# Side-chain changes in a minibinder for a cupredoxin domain-containing protein

The target is a cupredoxin domain-containing protein from Geodermatophilaceae.

Target sequence: MRRWRRGRGAAVAGVALLAVTAGCGGQQPGAARSSASRSVTVEADGTQVIALGETDQYRFTPEEPHVHPGPVRIDFRNTSTTNTHSLAFKPGGPTAEIPFVNPGEKKSIKFDIQTPGEYRFFCTFHESLGQRGVLVVDPS

Starting binder sequence: QGIDFEEDKNGLLILTKEQMKKIIKRGRKIIKKRKVKNKKEKYKMLDTLEKQLDEPETFYLSKNPYEYLLQ

Predicted starting complex, target first:
Amino acid sequence: MRRWRRGRGAAVAGVALLAVTAGCGGQQPGAARSSASRSVTVEADGTQVIALGETDQYRFTPEEPHVHPGPVRIDFRNTSTTNTHSLAFKPGGPTAEIPFVNPGEKKSIKFDIQTPGEYRFFCTFHESLGQRGVLVVDPS
Amino acid sequence: QGIDFEEDKNGLLILTKEQMKKIIKRGRKIIKKRKVKNKKEKYKMLDTLEKQLDEPETFYLSKNPYEYLLQ
């Protein structure tokens, strides 16, 4: 009783739809890293300047700045209208810190970093709300 | 050391909302009594932190809070 459905090879019709796989192609590379890199500029003396910001969202921008070994300055602008923020590193990172930045204020810190790695930073007032970041020091 | 602080495994001070309220109150008294720099800025910092106490229930600090006020 197996006279039916012998044409197994005939059901290739779906082939045409998969040509759309072009949409899954090359969308992956690099966009998020490019954004993080744009927040860092290099001065003529080699100082790597991170433009760091925060608003009323309890988030640093950028959250993952990238630098290389060498001198760094963080320029922190608090564009919040209501919140005071701070900037500190976890133990093992830079000892420089910004104890507080009131709404609308700007403050800066400078330090040298020579060892590649990840250096976590946070707001000492809002870490529990997720106000954290990572300074990524890439190899030279 | 006027206020007992718990520490996490990384040495960060763990403070409750109520401990932060006490710190803010004492901080205002210290600023009033002592010759500290930037009094206006420090009062503003304490005022904004007090308004934010309803957001976080737990605070993690890398230093004794009074060090920020005394310079």

All structures and binding effects described here are computed predictions, not experimental observations.

Design 1. The binder changes are Glu41→Ile + Leu61→Ile + Ser62→Ala + Tyr68→Phe. Glu41, in helix 2, lies against target Phe100 and forms a salt bridge with target Lys107, despite the nearby negative charge of Glu105. Leu61 and Tyr68 rest on target Phe125 and Pro99, respectively, while Ser62 makes little contact. The design ranks worse than the parent sequence, here the starting binder. No reliable binding pose emerges, possibly because isoleucine cannot pair with Lys107.

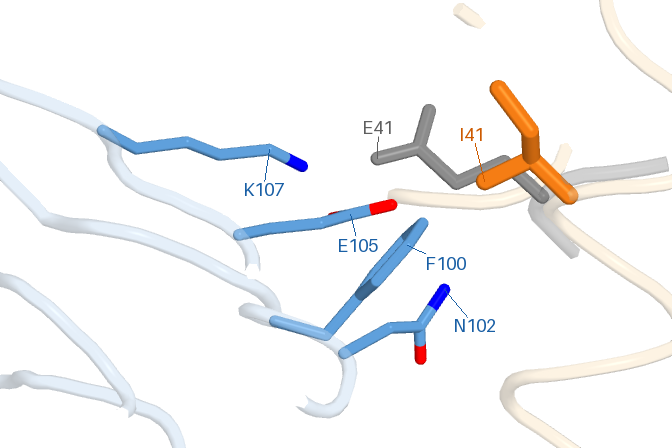
Glu41→Ile overlaid on the parent pose near target Phe100, Glu105 and Lys107, with the old side chain gray, the new one orange and target residues blue. Dashes in these pictures mark polar contacts in a single prediction; some don't hold up in repeat predictions, and the text doesn't count them.

Design 2. This design combines Glu41→Gln + Met45→Ile + Phe59→Tyr + Leu61→His. Binder Met45 shares target Phe100 with Glu41, while Phe59 and Leu61, in strand 3, both touch target Phe125. It ranks lower, and its placement on the target is uncertain. Glutamine keeps the shape of Glu41 without its charge, and the strand becomes more polar where it meets an aromatic ring; either could contribute.

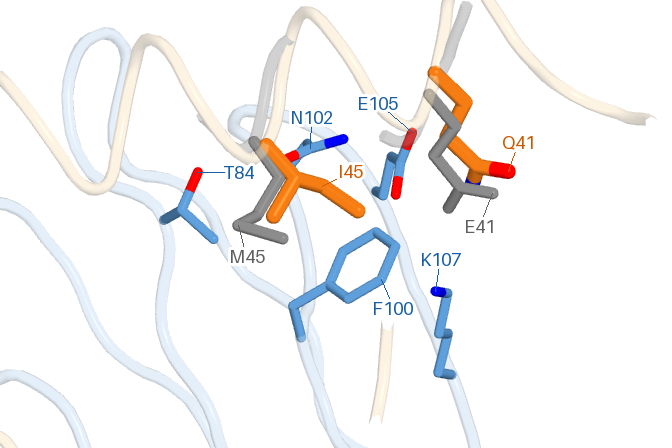
Glu41→Gln + Met45→Ile overlaid on the parent pose, with target Phe100, Asn102 and Lys107.

Design 3. The changes are Thr48→Val + Gln52→Met + Pro56→Phe + Leu61→His. In helix 2, Thr48 hydrogen-bonds to target Thr84, and Gln52 to target Asn83, His126 and the Thr82 backbone. Pro56 and Leu61 touch target Leu129 and Phe125, respectively. The predicted effect is negative, with no dependable pose. Valine and methionine resemble the old residues in size but lack their polar groups, which may leave this polar patch without partners.

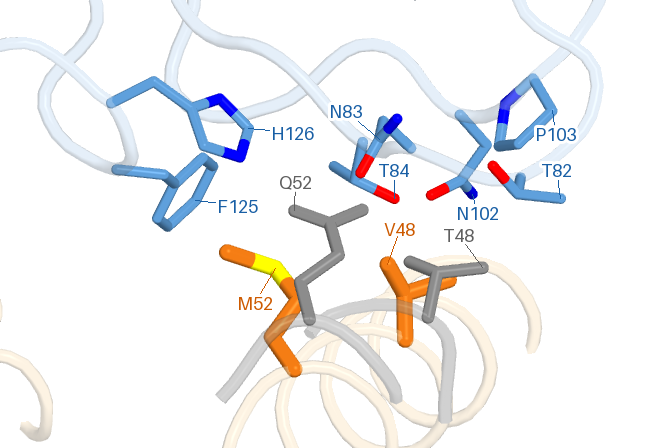
Gln52→Met + Thr48→Val beside target Thr82, Asn83, Thr84 and His126.

Design 4. Glu41→Ser + Thr48→Leu alters two positions on helix 2, one paired with target Lys107 and the other touching target Thr84 and Pro103. The result ranks worse and cannot be placed with confidence. Serine is short and uncharged and leucine has no hydroxyl, so both polar links are probably lost.

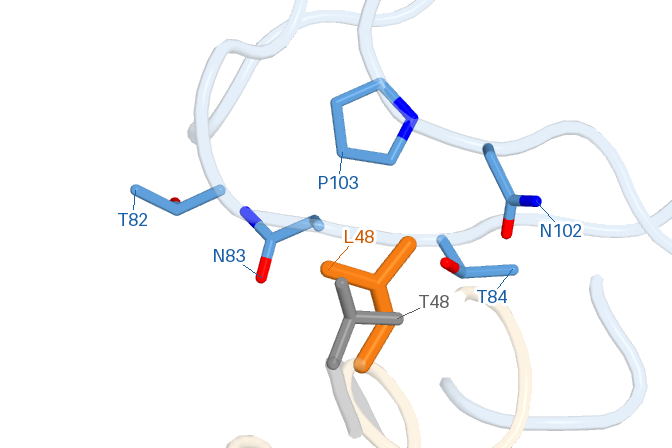
Thr48→Leu overlaid on the parent pose near target Thr84 and Pro103.

Design 5. The binder carries Leu49→Ile + Gln52→Asn. Leu49 sits against target Phe125, close to the hydrogen bonds that Gln52 makes with target Asn83 and His126. Although both changes are conservative, the design ranks lower and has no well-defined pose. Asparagine may hold its amide too close to the helix to reach the same partners, and the earlier branching of isoleucine may suit the helix less well.

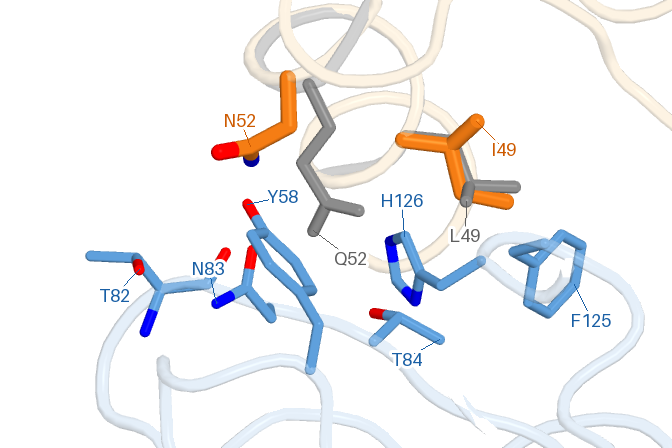
Gln52→Asn + Leu49→Ile overlaid on the parent pose, with target Asn83, Phe125 and His126.

Design 6. The changes are Leu12→Asn + Met45→Phe + Thr48→Glu + Leu61→Met. Leu12, in strand 2, touches target Phe122; the other three meet target Phe100, Thr84 and Phe125, in that order. Here the predicted effect is negative, and the binding mode is unresolved. Asparagine is a poor nonpolar partner for Phe122, and the larger residues at 45 and 48 may crowd the helix face.

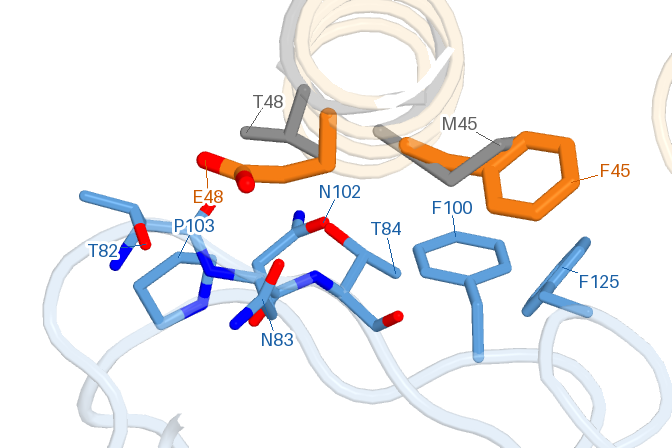
Thr48→Glu + Met45→Phe overlaid on the parent pose near target Thr84, Phe100 and Pro103.

Design 7. In Phe59→Tyr + Ser62→Asp, the old phenylalanine rests on target Phe125, and the old loop serine only grazes target Ala88, Glu97 and Thr124. The pair ranks worse, without a trustworthy pose. Aspartate brings a negative charge near target Glu97, so repulsion is plausible, although the added tyrosine hydroxyl cannot be excluded as a cause.

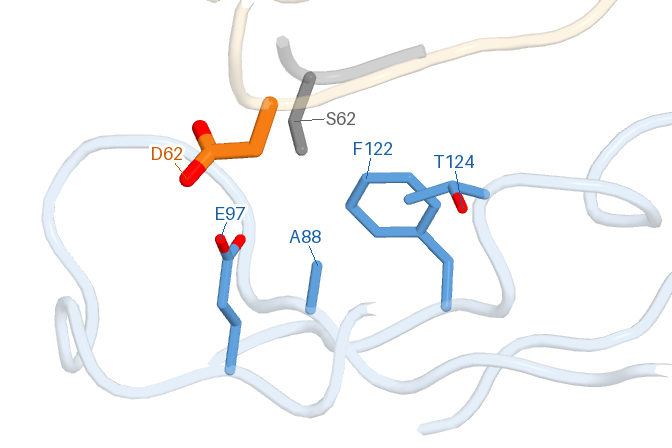
Ser62→Asp beside target Ala88, Glu97 and Thr124.

Design 8. Asn10→Lys + Glu41→Asn changes a loop residue that brushes target Pro91 and the salt-bridge partner of target Lys107. This design ranks lower, and no convincing complex is predicted. Loss of the Glu41 charge is a possible explanation, as the old contact at position 10 is marginal.

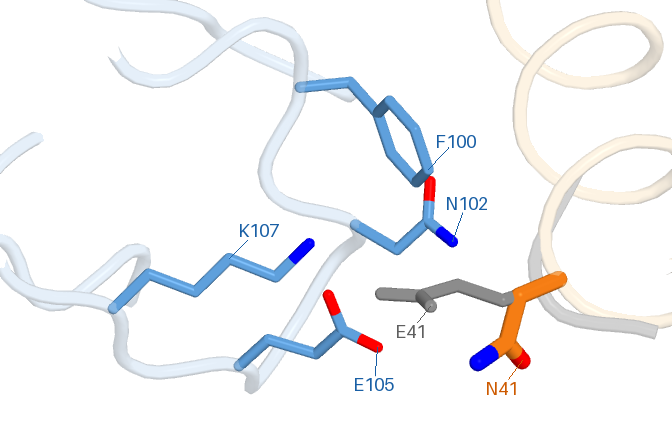
Glu41→Asn near target Phe100, Glu105 and Lys107.

Design 9. The changes are Thr48→Gln + Gln52→Arg + Thr58→Val + Leu61→Met. Thr48 and Gln52 hydrogen-bond to the target loop spanning Thr82 to Thr84, the backbone of binder Thr58 bonds to target Ser128, and Leu61 touches target Phe125. The predicted effect is negative, leaving the pose uncertain. The replacements at 48 and 52 remain polar but are longer, suggesting that reach may matter as well as polarity.

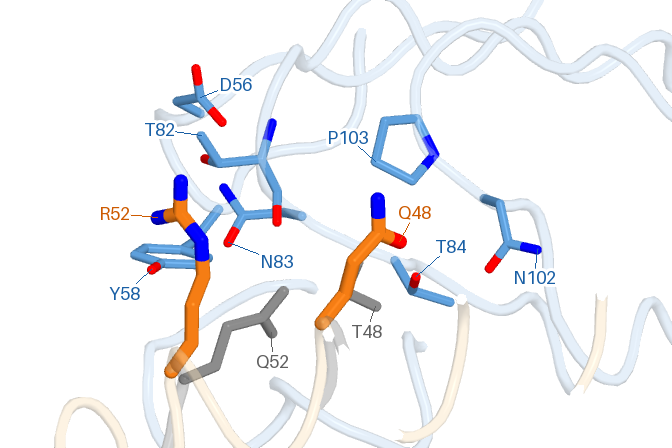
Gln52→Arg + Thr48→Gln overlaid on the parent pose near target Thr82, Asn83 and Thr84.

Design 10. This design carries Glu41→Met + Lys44→Ile + Glu55→Asp + Lys63→Asp. Glu41 and Lys63 form salt bridges with target Lys107 and Glu97, respectively. Lys44 lies on target Asn102, and Glu55 only skims target Tyr58 and Leu129. It ranks worse and lacks a reliable pose. Removing both charge pairs, and placing an acid opposite Glu97, is a likely reason.

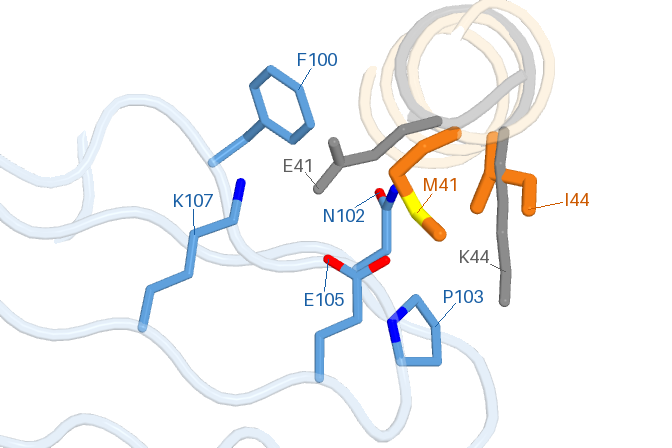
Glu41→Met + Lys44→Ile overlaid on the parent pose, with target Phe100, Asn102 and Lys107.

Design 11. The changes are Glu55→Gln + Pro65→Leu. Glu55, in helix 2, makes only glancing contact with target Tyr58 and Leu129, and Pro65, in helix 3, has no consistent contact. The design ranks much higher and becomes the parent sequence. Gln55 hydrogen-bonds to target Asn83, and Leu65 settles against target Pro99, Phe100 and Phe125. The pose shifts: binder Asp4 gains a salt bridge with target Arg5, and Phe5 pairs backbone to backbone with target Trp4, while Thr48 and Gln52 lose their bonds to target Thr84 and Asn83. Leucine plausibly covers a hydrophobic patch that proline left unused, and glutamine adds a hydrogen-bond donor, but their contributions cannot be separated.

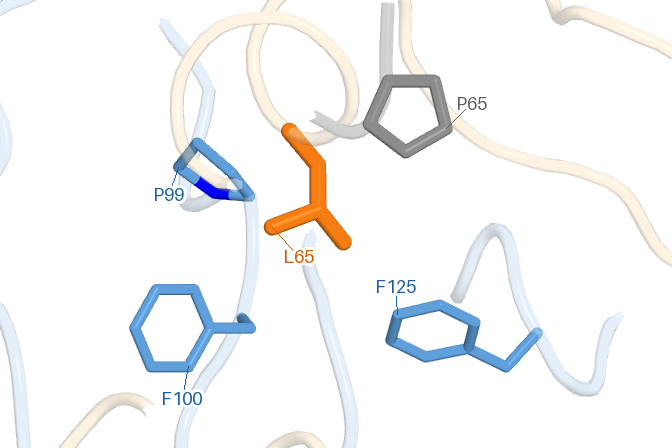
Pro65→Leu with the old binder overlaid on the new pose, beside target Pro99, Phe100 and Phe125.

Design 12. Gly2→Glu + Leu12→Met is applied to the new parent sequence, in which Gly2 grazes target Arg5 and Leu12 touches target Phe122 and Thr124. The predicted effect is strongly negative. Yet Glu2 forms a salt bridge with Arg5, Met12 keeps both contacts, and binder Thr48 regains its hydrogen bond to target Thr84. These contacts do not explain the drop.

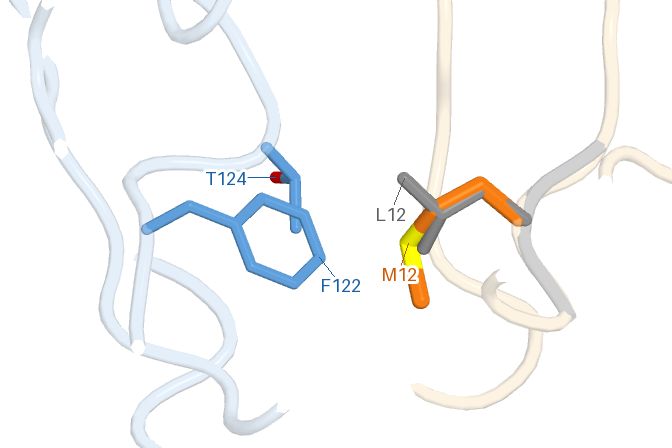
Leu12→Met against target Phe122 and Thr124.

Design 13. The changes are Gly2→Glu + Thr48→Ser. Gly2 lies near target Arg5, and Thr48 now rests against target Asn83, Thr84 and Pro103. The design ranks lower. Glu2 again pairs with Arg5, and Ser48 hydrogen-bonds to target Thr84 and to the backbone at Thr82 and Thr84. Elsewhere, binder Gln52 trades the target Thr84 backbone for His126, Asn10 moves from target Phe122 to Pro91, and Asn64 loses its packing against target Glu97. The threonine methyl may provide a fit that extra hydrogen bonds cannot replace, though Glu2 could also be responsible.

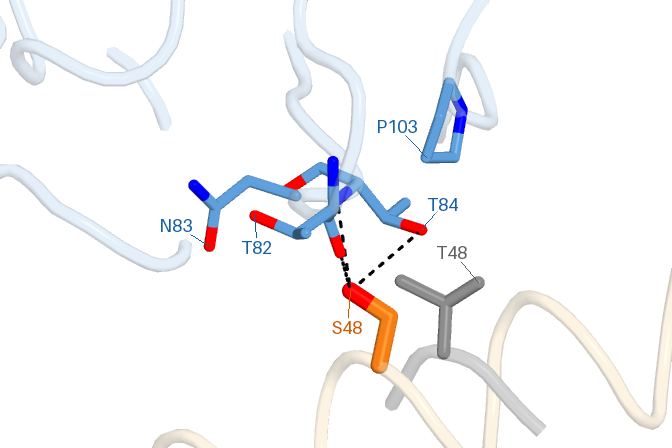
Thr48→Ser near target Thr82, Asn83, Thr84 and Pro103.

Design 14. This design combines Gly2→Glu + Leu12→Met + Lys22→Glu + Pro56→Gly. Gly2 skims target Arg5 and Leu12 meets target Phe122 and Thr124, while Lys22 in helix 1 and Pro56 in a loop have no lasting target contact. It ranks far better and replaces the parent sequence. Glu2 lies against Arg5 without a salt bridge, Met12 retains the leucine's contacts, and neither Glu22 nor Gly56 engages the target. Binder Gln55 gains a hydrogen bond to target His126, Lys44 reaches target Pro103, and Thr48 exchanges packing on target Asn83 and Thr84 for a hydrogen bond to Thr84. Only Glu22 and Gly56 distinguish this sequence from design 12, so one or both account for the reversal. The effect is presumably indirect; glycine might, for example, let the end of helix 2 adjust.

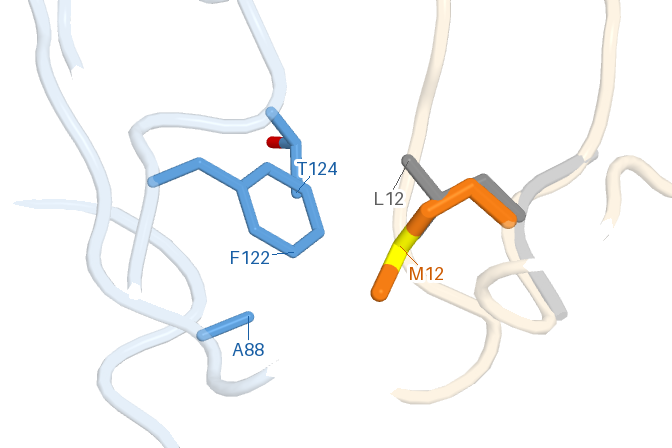
Leu12→Met with target Ala88, Phe122 and Thr124.

Design 15. Glu41→Thr + Met45→Gly replaces two helix 2 residues that lie on target Phe100 and bond through their backbones to target Asn102; Glu41 also pairs with target Lys107. The design ranks far worse, and no dependable pose remains. The changes remove the charge and much of the surface facing Phe100, and glycine may also destabilize the helix.

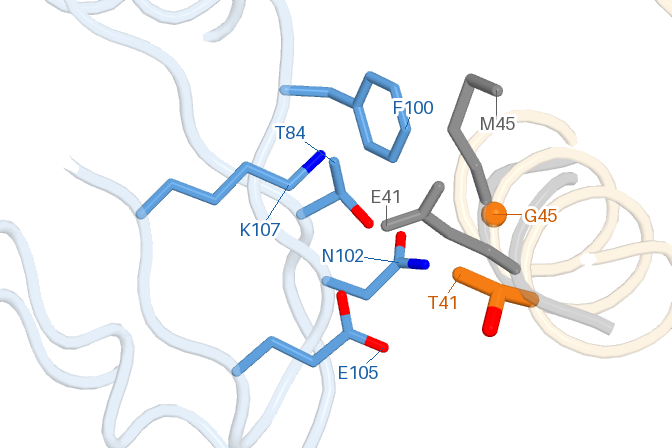
Glu41→Thr + Met45→Gly overlaid on the parent pose near target Phe100, Asn102 and Lys107.

Design 16. The changes are Phe5→Ile + Glu6→Arg + Leu49→Lys + Tyr66→Met. Binder Phe5 and Tyr66 both contact target Trp4, and Tyr66 also touches target Arg6. Glu6 forms a salt bridge with target Arg3, and Leu49 rests on target Phe125. The predicted effect is large and negative, with the pose unresolved. Likely contributors are a positive charge facing the target's arginine-rich N-terminus, another beside Phe125, and the loss of two aromatic partners for Trp4.

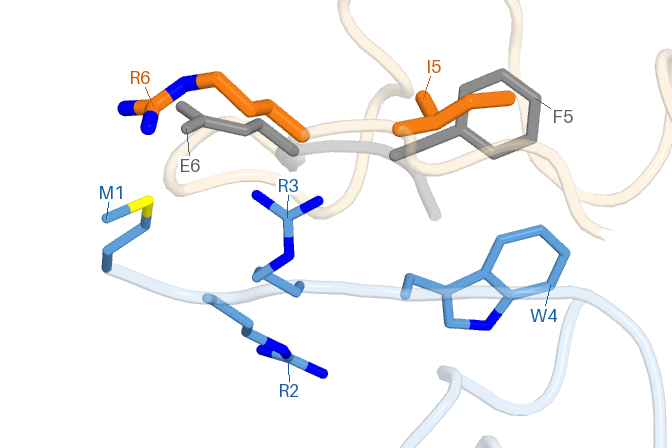
Glu6→Arg + Phe5→Ile overlaid on the parent pose beside target Met1, Arg2, Arg3 and Trp4.

Design 17. The binder carries Glu6→Ala + Leu13→Val + Leu61→Ile + Leu70→Ala. Glu6 contacts target Met1 and Arg3, and Leu13 touches target Trp4; Leu61 and Leu70 only brush target Phe125 and Arg6, respectively. It ranks lower. Ala6, Val13 and Ala70 make no sustained contact, and binder Asp4 and Phe5 lose their bonds to target Arg5 and Trp4. New packing of Ile61 on target Phe125 and Leu49 on target Thr84 apparently cannot offset a looser hold on the target's N-terminus.

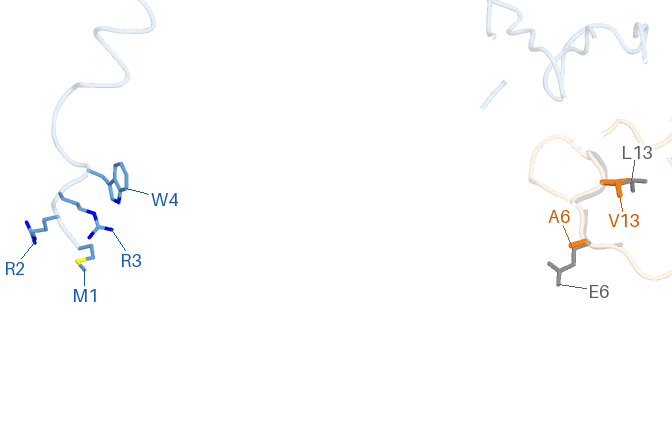
Glu6→Ala + Leu13→Val near target Met1, Arg2, Arg3 and Trp4.

Design 18. Asp4→Asn + Glu6→Val removes the binder acids that pair with target Arg5 and Arg3, respectively. The predicted effect is negative. Neither new residue keeps a stable contact, Glu2 leaves target Arg5, and Phe5 loses both its backbone bond and its packing with target Trp4. This suggests that the charge pairs help hold strand 1 against the target.

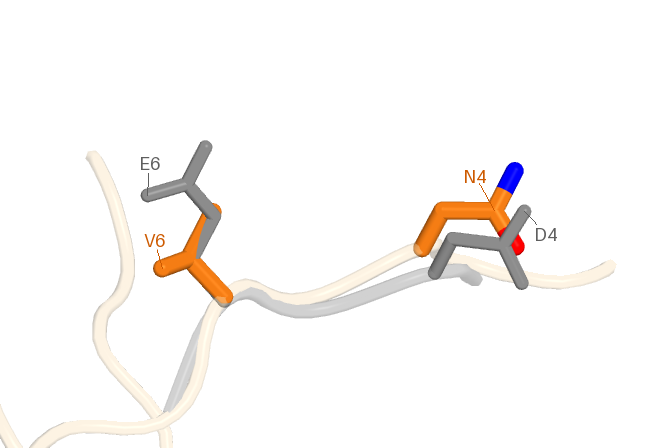
Asp4→Asn + Glu6→Val with the old binder overlaid on the new pose, where no target residue is close enough to be drawn.

Design 14 is the best overall. It ranks far higher than the starting binder, has a confidently predicted interface, and carries Gly2→Glu + Leu12→Met + Lys22→Glu + Glu55→Gln + Pro56→Gly + Pro65→Leu.

Final binder sequence: QEIDFEEDKNGMLILTKEQMKEIIKRGRKIIKKRKVKNKKEKYKMLDTLEKQLDQGETFYLSKNLYEYLLQ

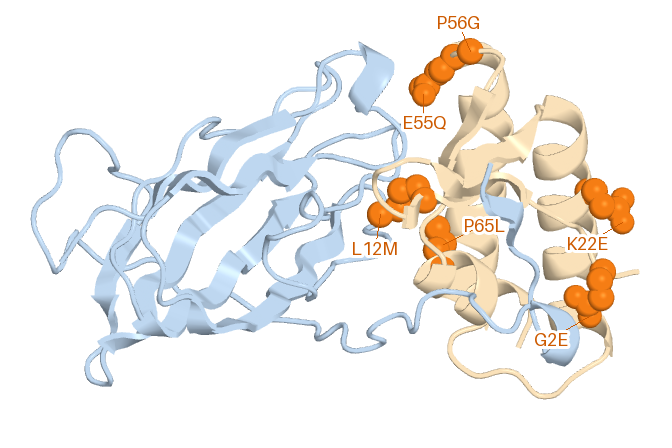
The final complex, with the target pale blue, the binder pale orange and the side chains that differ from the start as orange spheres.

The predictions favor a binder that meets three kinds of target surface, although every design changes several residues and the preferences at single positions are therefore inferred. The first is hydrophobic. Target Pro99, Phe100 and Phe125 are best matched by nonpolar or aromatic side chains, supplied by binder Met45, Leu49, Leu65 and Tyr68, while Met12 covers target Phe122.

The second is the target's basic N-terminus, which favors acids. Binder Asp4, Glu6, Glu7 and Glu67 pair with target Arg5, Arg3, Arg2 and Arg6, respectively, and binder Phe5, Leu13 and Tyr66 give target Trp4 large hydrophobic partners.

The third is polar and appears to need side chains of the right length. Binder Thr48 and Gln52 bond to target Thr84, and Gln55 to target Tyr58, Asn83 and His126. Uncharged Ser62 and Asn64 bond to target Glu97, and Glu41 pairs with target Lys107.

The predictions disfavor neutralizing binder positions 4, 6 or 41, placing positive charge against the target's arginines or Phe125, placing acids beside target Glu97, and reshaping positions 45, 48, 49 or 52. An added salt bridge or hydrogen bond does not by itself ensure a higher rank, and residues outside the interface, here Glu22, Gly56 or both, can strongly affect predicted binding.